A tryptophan set among the glutamates of a helix marked this site on a bacterial DUF1937 domain-containing protein, offering an oily ring in acidic surroundings. The binder was an antibody Fv. Structures and binding outcomes alike came from computational prediction, and none was measured.

Target sequence: MESITLGGVTVVMANRTYVYVAGPYMGQKRLHDFRDYEEIDRNISRAREAAAFLANSNVPYFCPHLNSAHFEVITPNVKPEYWYQMDIELLKPASAILLLGGWEDSKGTLKEIEVARELHIPVFYPEERDELVEWWKEGFF

Starting design: VH: EVQLVESGGVLVKPGGSLKLSCAASGFTFGNYRMSWVRQTPEKRLEWVATIKQDGSGKYYTDDVKGRFTVSRDNARNNLFLQMSHLRSEDTGIYYCSRFYIATSQLFWGRGTTLTVSS VL: DIQMTQSPTSLSVSVGETVTITCRISENSYDRLAWYQQKEGKSPQLLVYAYDYLEDGVPSRFSGSGSGTQYSLKINSLQSEDFGNYYCQHHKRYLVTFGGGTKVEIK

Here is the predicted structure of the unmutated complex.
Amino acid sequence: MESITLGGVTVVMANRTYVYVAGPYMGQKRLHDFRDYEEIDRNISRAREAAAFLANSNVPYFCPHLNSAHFEVITPNVKPEYWYQMDIELLKPASAILLLGGWEDSKGTLKEIEVARELHIPVFYPEERDELVEWWKEGFF
Amino acid sequence: EVQLVESGGVLVKPGGSLKLSCAASGFTFGNYRMSWVRQTPEKRLEWVATIKQDGSGKYYTDDVKGRFTVSRDNARNNLFLQMSHLRSEDTGIYYCSRFYIATSQLFWGRGTTLTVSS
Amino acid sequence: DIQMTQSPTSLSVSVGETVTITCRISENSYDRLAWYQQKEGKSPQLLVYAYDYLEDGVPSRFSGSGSGTQYSLKINSLQSEDFGNYYCQHHKRYLVTFGGGTKVEIK
Repeated sequence: MESITLGGVTVVMANRTYVYVAGPYMGQKRLHDFRDYEEIDRNISRAREAAAFLANSNVPYFCPHLNSAHFEVITPNVKPEYWYQMDIELLKPASAILLLGGWEDSKGTLKEIEVARELHIPVFYPEERDELVEWWKEGFF
Repeated sequence: EVQLVESGGVLVKPGGSLKLSCAASGFTFGNYRMSWVRQTPEKRLEWVATIKQDGSGKYYTDDVKGRFTVSRDNARNNLFLQMSHLRSEDTGIYYCSRFYIATSQLFWGRGTTLTVSS
Repeated sequence: DIQMTQSPTSLSVSVGETVTITCRISENSYDRLAWYQQKEGKSPQLLVYAYDYLEDGVPSRFSGSGSGTQYSLKINSLQSEDFGNYYCQHHKRYLVTFGGGTKVEIK
């Protein structure tokens, strides 16, 4: 187990938990008062591709999109706040967050980034996923 | 305590060659991406090269590409910079730097001074 | 190529004054922005990373701020030990870019 000193404080390295995958889920527009379920499915597919990338790299992950994919149609009385609060509790123990494309326009993802920054959880942007795997396999900080 | 100690900087004539070394201690050297950064006489900082943890990827600023080679010996905790076809604009203090990917932080060595002059 | 413009190039100030140094980047840095202090004859030392995280042991009179393409380092009530050179730094993948530096010296 490696220890390092940051700003005069010695830190003992702990085992990593998992990578939290975050990105847009709901579409940015509505068509004829309907949710854009094609956009929702594209967002779930993007999240699945990222989760598969992590799994193929032997990096543990949690991906909310895959945990509750399309649940908005089968749990119609569950409010968005339920999912957000559950996901935040699962973000807190994560070792890093991996952002998906479109994260800039997702209010939920921006709130997750705020939580990650408050807890000093590393944030990896979509183009940085190879660097995340490099970091996961080579160092445990 | 983390230490990075560079050596090998000397006065060299233009067109010459030189190898810089950096001895690392106080951390698991093979876990970190390492970089060379130089400081010009005008006090500008210029990134020179980066090498991946296992040595599989090497990256250079454009004006040293083809002339400089970065390498590492993880068994002995050493980072190297092999330089050839040296020019006067290569003059400066060369820092060995540890790069932490998750935060983009650099930890700097003590520096070694290279002077390229006729 | 990423361009970084740091201003001012130099400052002549008195102890107790507030200093602001600005770093502009030609593209969105996505919080990949650090600030370093270099005292005469010494190596650069980390002050701020992730644009506004203060490194442990750095006095609270230092603070970072900014977003997107513009970032600042602020020194409230500058002390005599704060004179020296300051640099911003950004990275993208394996490429590291530095600002041109700011010399802060006694008036």

Numbering ran sequentially along each chain. Binder residues are labelled VH or VL, and unlabelled residues belong to the target. At the outset, VH Y100, I101 and A102 gathered around the tryptophan, W135, while VH R33 reached the nearby glutamates. The first two VL loops met R117 on another helix and the stretch from H120 to E128.

The first step, VH R33Y, made the modelled interaction far weaker. The arginine had formed salt bridges with E131 and E134, whereas the tyrosine variant could not be placed reliably on the target. A bulky, neutral ring may have fitted poorly against these acids. The starting design remained the running best.

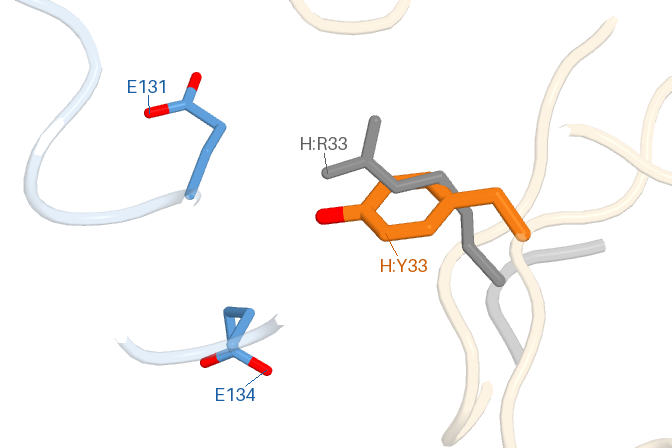
VH R33Y near target E131 and E134, with the old side chain gray, the new one orange and target residues blue. Dashes in these pictures mark polar contacts in a single prediction; the text goes by what most predictions agree on, which may be fewer bonds.

VH F27W left the prediction essentially unchanged. Neither ring made lasting contact with the target, so the extra bulk apparently had nothing to act on. The change was not kept.

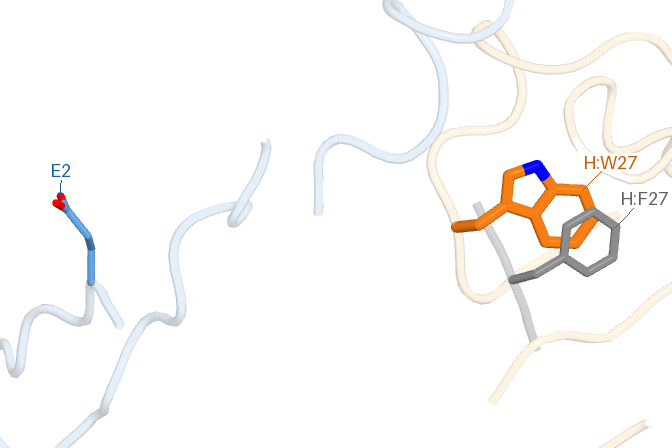
VH F27W, shown with target E2.

With VH R33Q, the design came out behind in the prediction. Glutamine only grazed E134 and E138 in place of the salt bridges. VH I101 also lost touch with E134, VL R32 with Y125, and VL R93 with the E127 backbone. The cost may have reflected this wider loosening, and the arginine was retained.

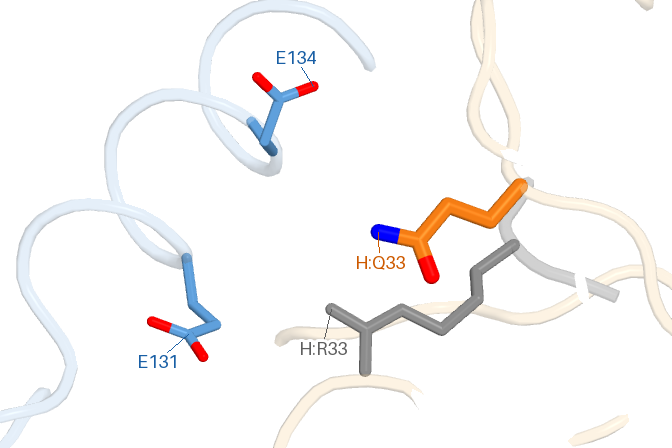
VH R33Q beside target E131 and E134.

VH Q53S was predicted to be advantageous and became the running best. In CDR-H2, glutamine had rested against E134 and hydrogen-bonded to it, while the shorter serine bonded to K137. VL Y94 traded its hydrogen bond to E134 for contact with E131, and VH R33 lost its bridge to E131. A smaller side chain perhaps let the loops settle differently along the helix.

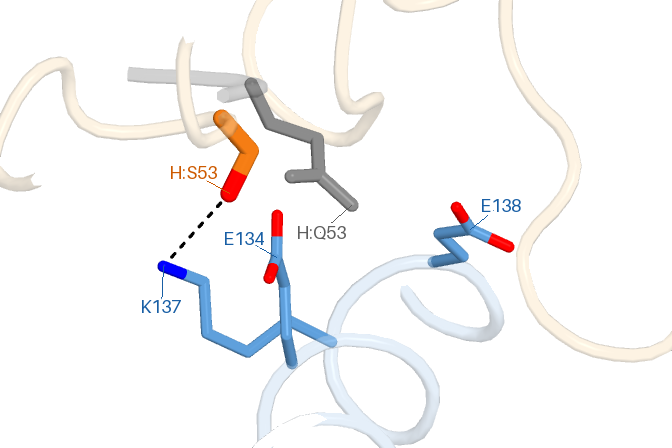
VH Q53S with target E134, K137 and E138.

Combining VH R33Y/Y100E with VL A50Y/R93N brought a large predicted loss. No dependable binding arrangement emerged, so the variant was discarded. It removed the arginines paired with E134 and E131, added an acid near E138, and enlarged a residue whose backbone bonded to R117. Any of these could have hurt, and VH R33Y had already done so alone.

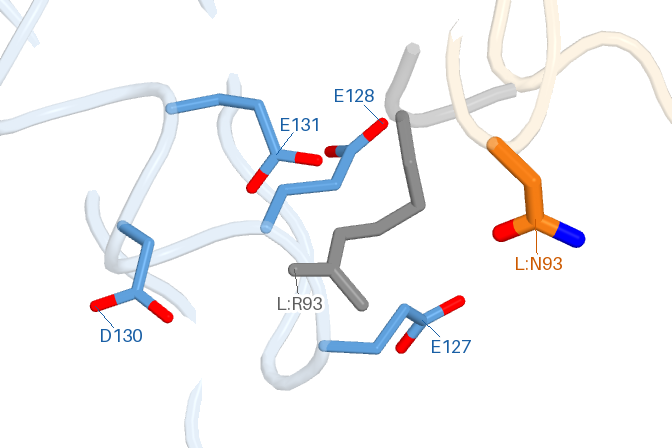
VL R93N amid target E127, E128, D130 and E131.

The modelled interaction grew stronger with VH Y32R and VL H91G, and both were carried forward. The tyrosine in CDR-H1 had simply leaned on E138; arginine preserved that contact and added a salt bridge. VL position 91 had no steady partner before or after, and elsewhere VL R93 lost its bond to the E127 backbone and VL Y94 its contact with E131. Charge pairing was the likeliest source of the gain, though the changes were not tested separately.

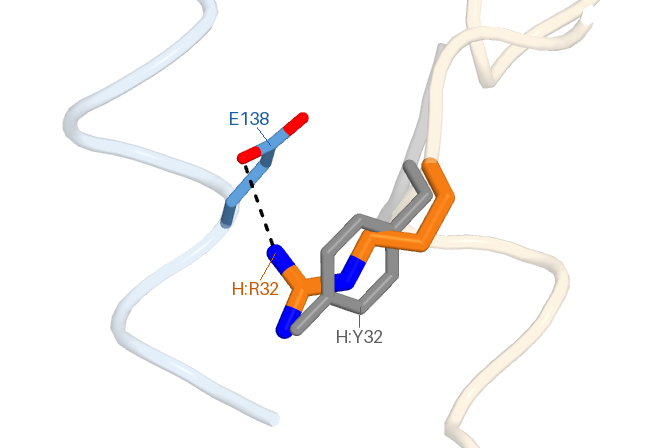
VH Y32R next to target E138.

VH T28V/N31K/I101A together with VL R32Y came out far behind in the prediction and was dropped. The binder shifted on the target. Isoleucine had spanned E131, E134 and W135, but alanine reached only F124, and VH positions 28 and 31 left F141. VL R32 had bonded to the V123 backbone, lain against Y125 and paired with E128, none of which tyrosine reproduced. Both variable domains thus lost anchors, and no single change could be blamed.

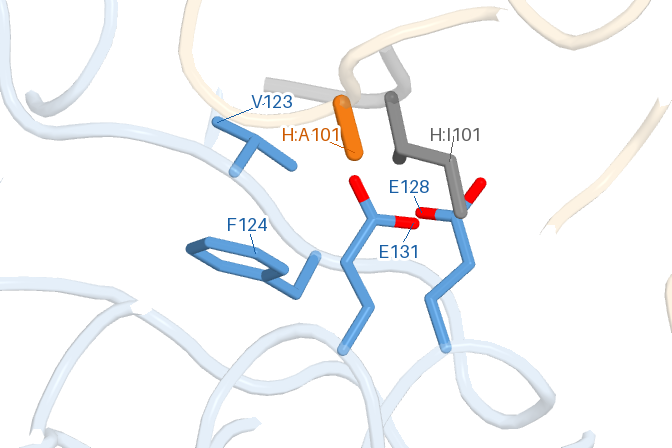
VH I101A with target V123, F124, E128 and E131, the old binder overlaid on the new pose.

VH R33I/I101L plus VL D31Y/Y53F was predicted to be severely damaging. The model found no convincing complex, and the running best stood. The changes removed the charges that had paired with E134 and R117, along with the tyrosine hydroxyl available to the R117 backbone. Greasier side chains plausibly made poor partners for these polar groups.

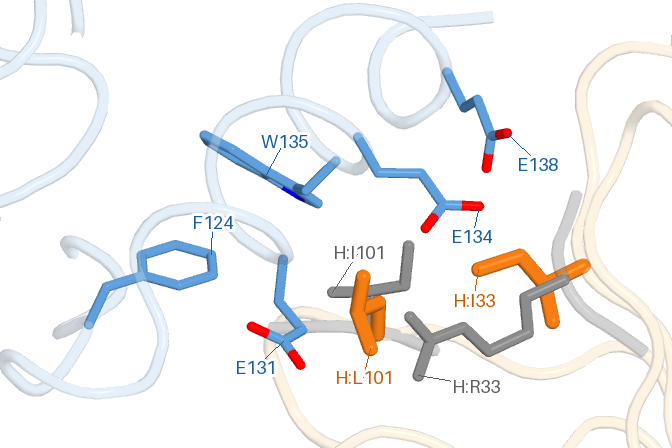
VH I101L and R33I with target F124, E131, E134, W135 and E138.

A predicted loss followed VH I101L with VL Y51E/D52L/Y53T, which were not kept. Leucine touched the same residues as isoleucine, although neighboring VH A102 slipped off W135. The larger disruption lay in CDR-L2, where all the altered residues lost hold of R117, VL position 53 left H120, and the backbone bond from VL A50 disappeared. This suggested that the loop's collective grip on the arginine mattered.

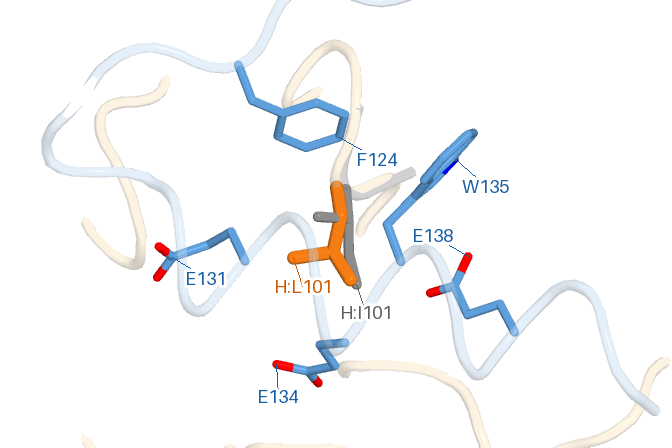
VH I101L among target F124, E131, E134, W135 and E138.

The modelled interaction also weakened with VH S53A/A102K and VL Y30T/Y53V, so these were set aside. VH position 53 skimmed E134 either way, and lysine kept alanine's contacts with P122 and W135 but not F124. In VL, threonine scarcely reached Y125, where tyrosine had covered both it and W103. Valine held H120 but released R117, as did VL A50 and D52. Losing the broad aromatic rings probably contributed.

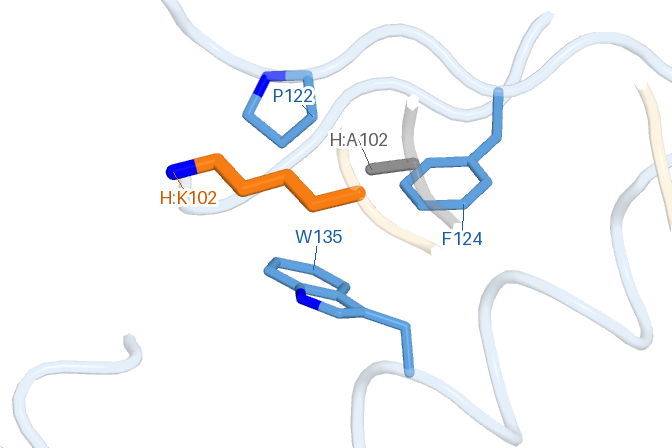
VH A102K against target P122, F124 and W135.

VH I101D with VL Y30H/Y49N/R93F fell far behind in the prediction and was rejected. The binder moved, and aspartate replaced the isoleucine's close fit along the helix with a backbone hydrogen bond to W135. Phenylalanine occupied that patch instead, without the arginine's salt bridge to E131. Histidine kept Y125 but lost W103, asparagine gave up a faint contact with H120, and VL A50 and D52 parted from R117. An acid placed among glutamates may have encouraged the rearrangement.

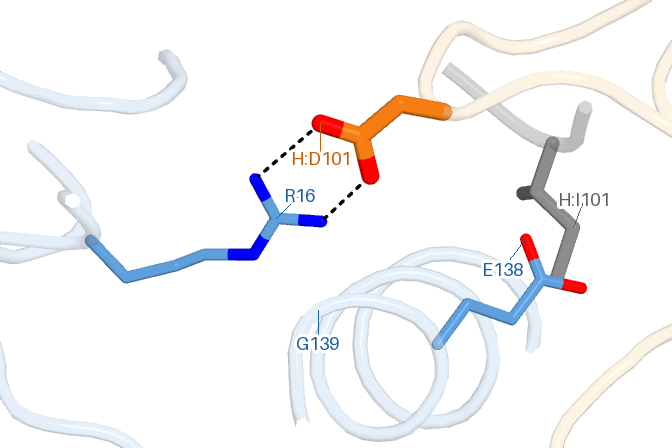
VH I101D with target R16, E138 and G139, the old binder overlaid on the new pose.

VH R33K/I101R was predicted to be damaging and went no further. Lysine made a backbone hydrogen bond with E138 in place of the bridge to E134, and the new arginine merely brushed W135 and F141. Positive charge alone apparently could not replace a hydrophobic fit, even on this acidic helix.

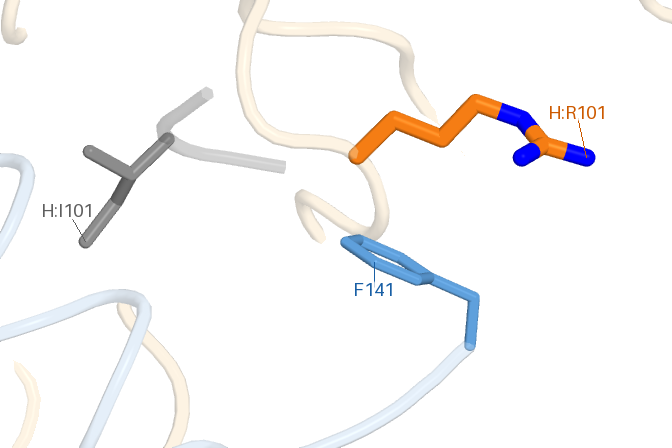
VH I101R with target F141, the old binder overlaid on the new pose.

VH N31L was tolerated in the prediction, with no real gain, and was not adopted. Leucine lay against E138 and F141 just as asparagine had, suggesting that this spot accepted either polar or nonpolar chemistry.

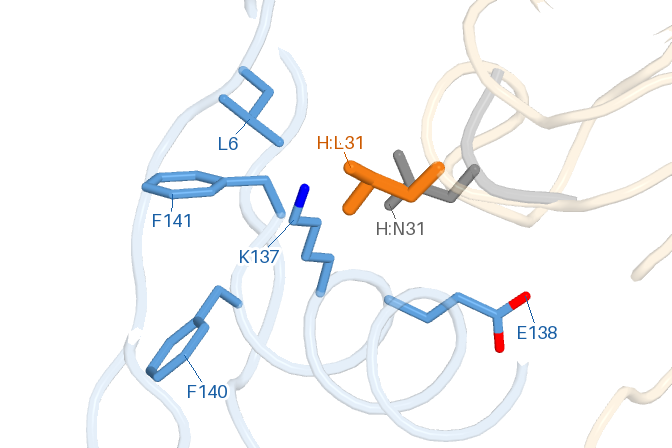
VH N31L with target L6, K137, E138, F140 and F141.

VH T28N likewise left the modelled interaction about level. Threonine's contact with F141 vanished, while VH R32 gained a hydrogen bond to that residue's backbone and VH R33 and I101 picked up E138. These shifts may have balanced out, and the running best was unchanged.

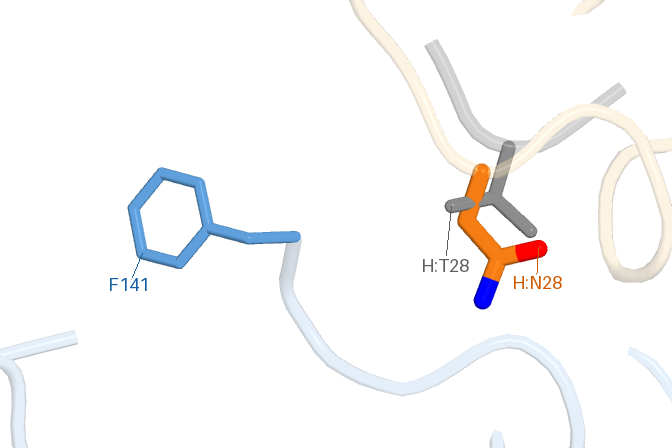
VH T28N near target F141.

VH T28N/R33A/S104G with VL Y51I produced a predicted gain and became the running best. Asparagine and alanine only brushed the target, glycine was as uninvolved as serine had been, and isoleucine surrendered the tyrosine's contact and hydrogen bond with R117. The additions came elsewhere: VL D31 settled against R117, and VL K92 paired with E127 and touched E128. Contacts at the changed positions did not explain the gain, but the VH R33 salt bridge was evidently dispensable in this setting.

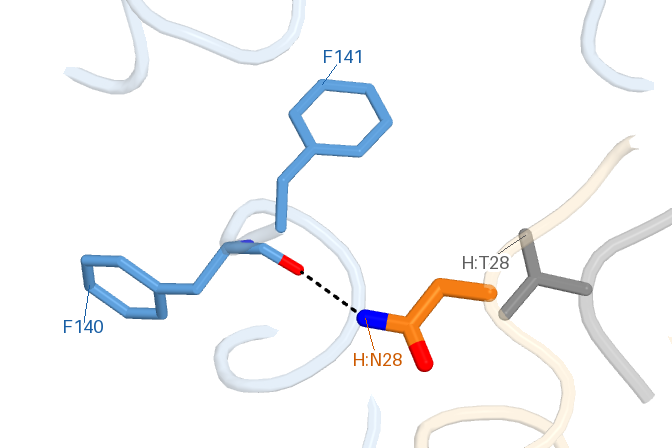
VH T28N beside target F140 and F141.

That design was the best overall, far ahead of the start in the prediction and with a confidently modelled interface. It carried VH T28N/Y32R/R33A/Q53S/S104G and VL Y51I/H91G.

Final design: VH: EVQLVESGGVLVKPGGSLKLSCAASGFNFGNRAMSWVRQTPEKRLEWVATIKSDGSGKYYTDDVKGRFTVSRDNARNNLFLQMSHLRSEDTGIYYCSRFYIATGQLFWGRGTTLTVSS VL: DIQMTQSPTSLSVSVGETVTITCRISENSYDRLAWYQQKEGKSPQLLVYAIDYLEDGVPSRFSGSGSGTQYSLKINSLQSEDFGNYYCQHGKRYLVTFGGGTKVEIK

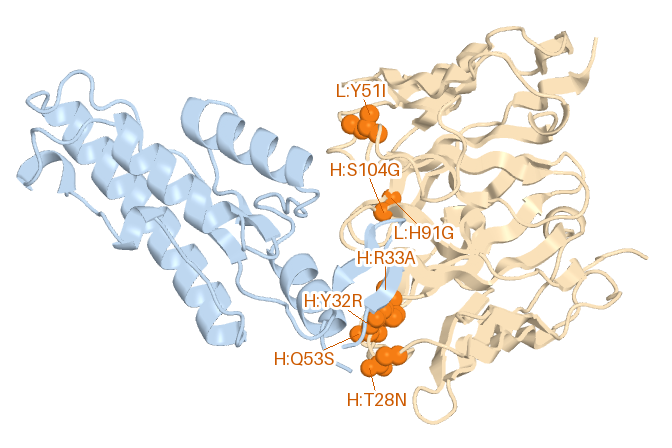
The final complex, with the target pale blue, the binder pale orange and side chains that differ from the start as orange spheres.

The predictions favored a hydrophobic center bordered by matched charges. VH I101 and A102 supplied compact nonpolar side chains for W135 and its neighbors. Basic residues faced the acids, with VH R32 and R98 at E138 and VL R32, K92 and R93 along E127, E128 and E131. Target R117 was held by acidic VL D31 and D52 and by VL Y53, while VL Y30 covered Y125. Small serine was preferred to glutamine at VH position 53.

The predictions argued against tyrosine or glutamine at VH position 33, although alanine was accommodated alongside other changes. On the less certain evidence of grouped changes, they also disfavored charging or shrinking VH I101, replacing VL Y30 or Y53, and stripping away the acids around R117.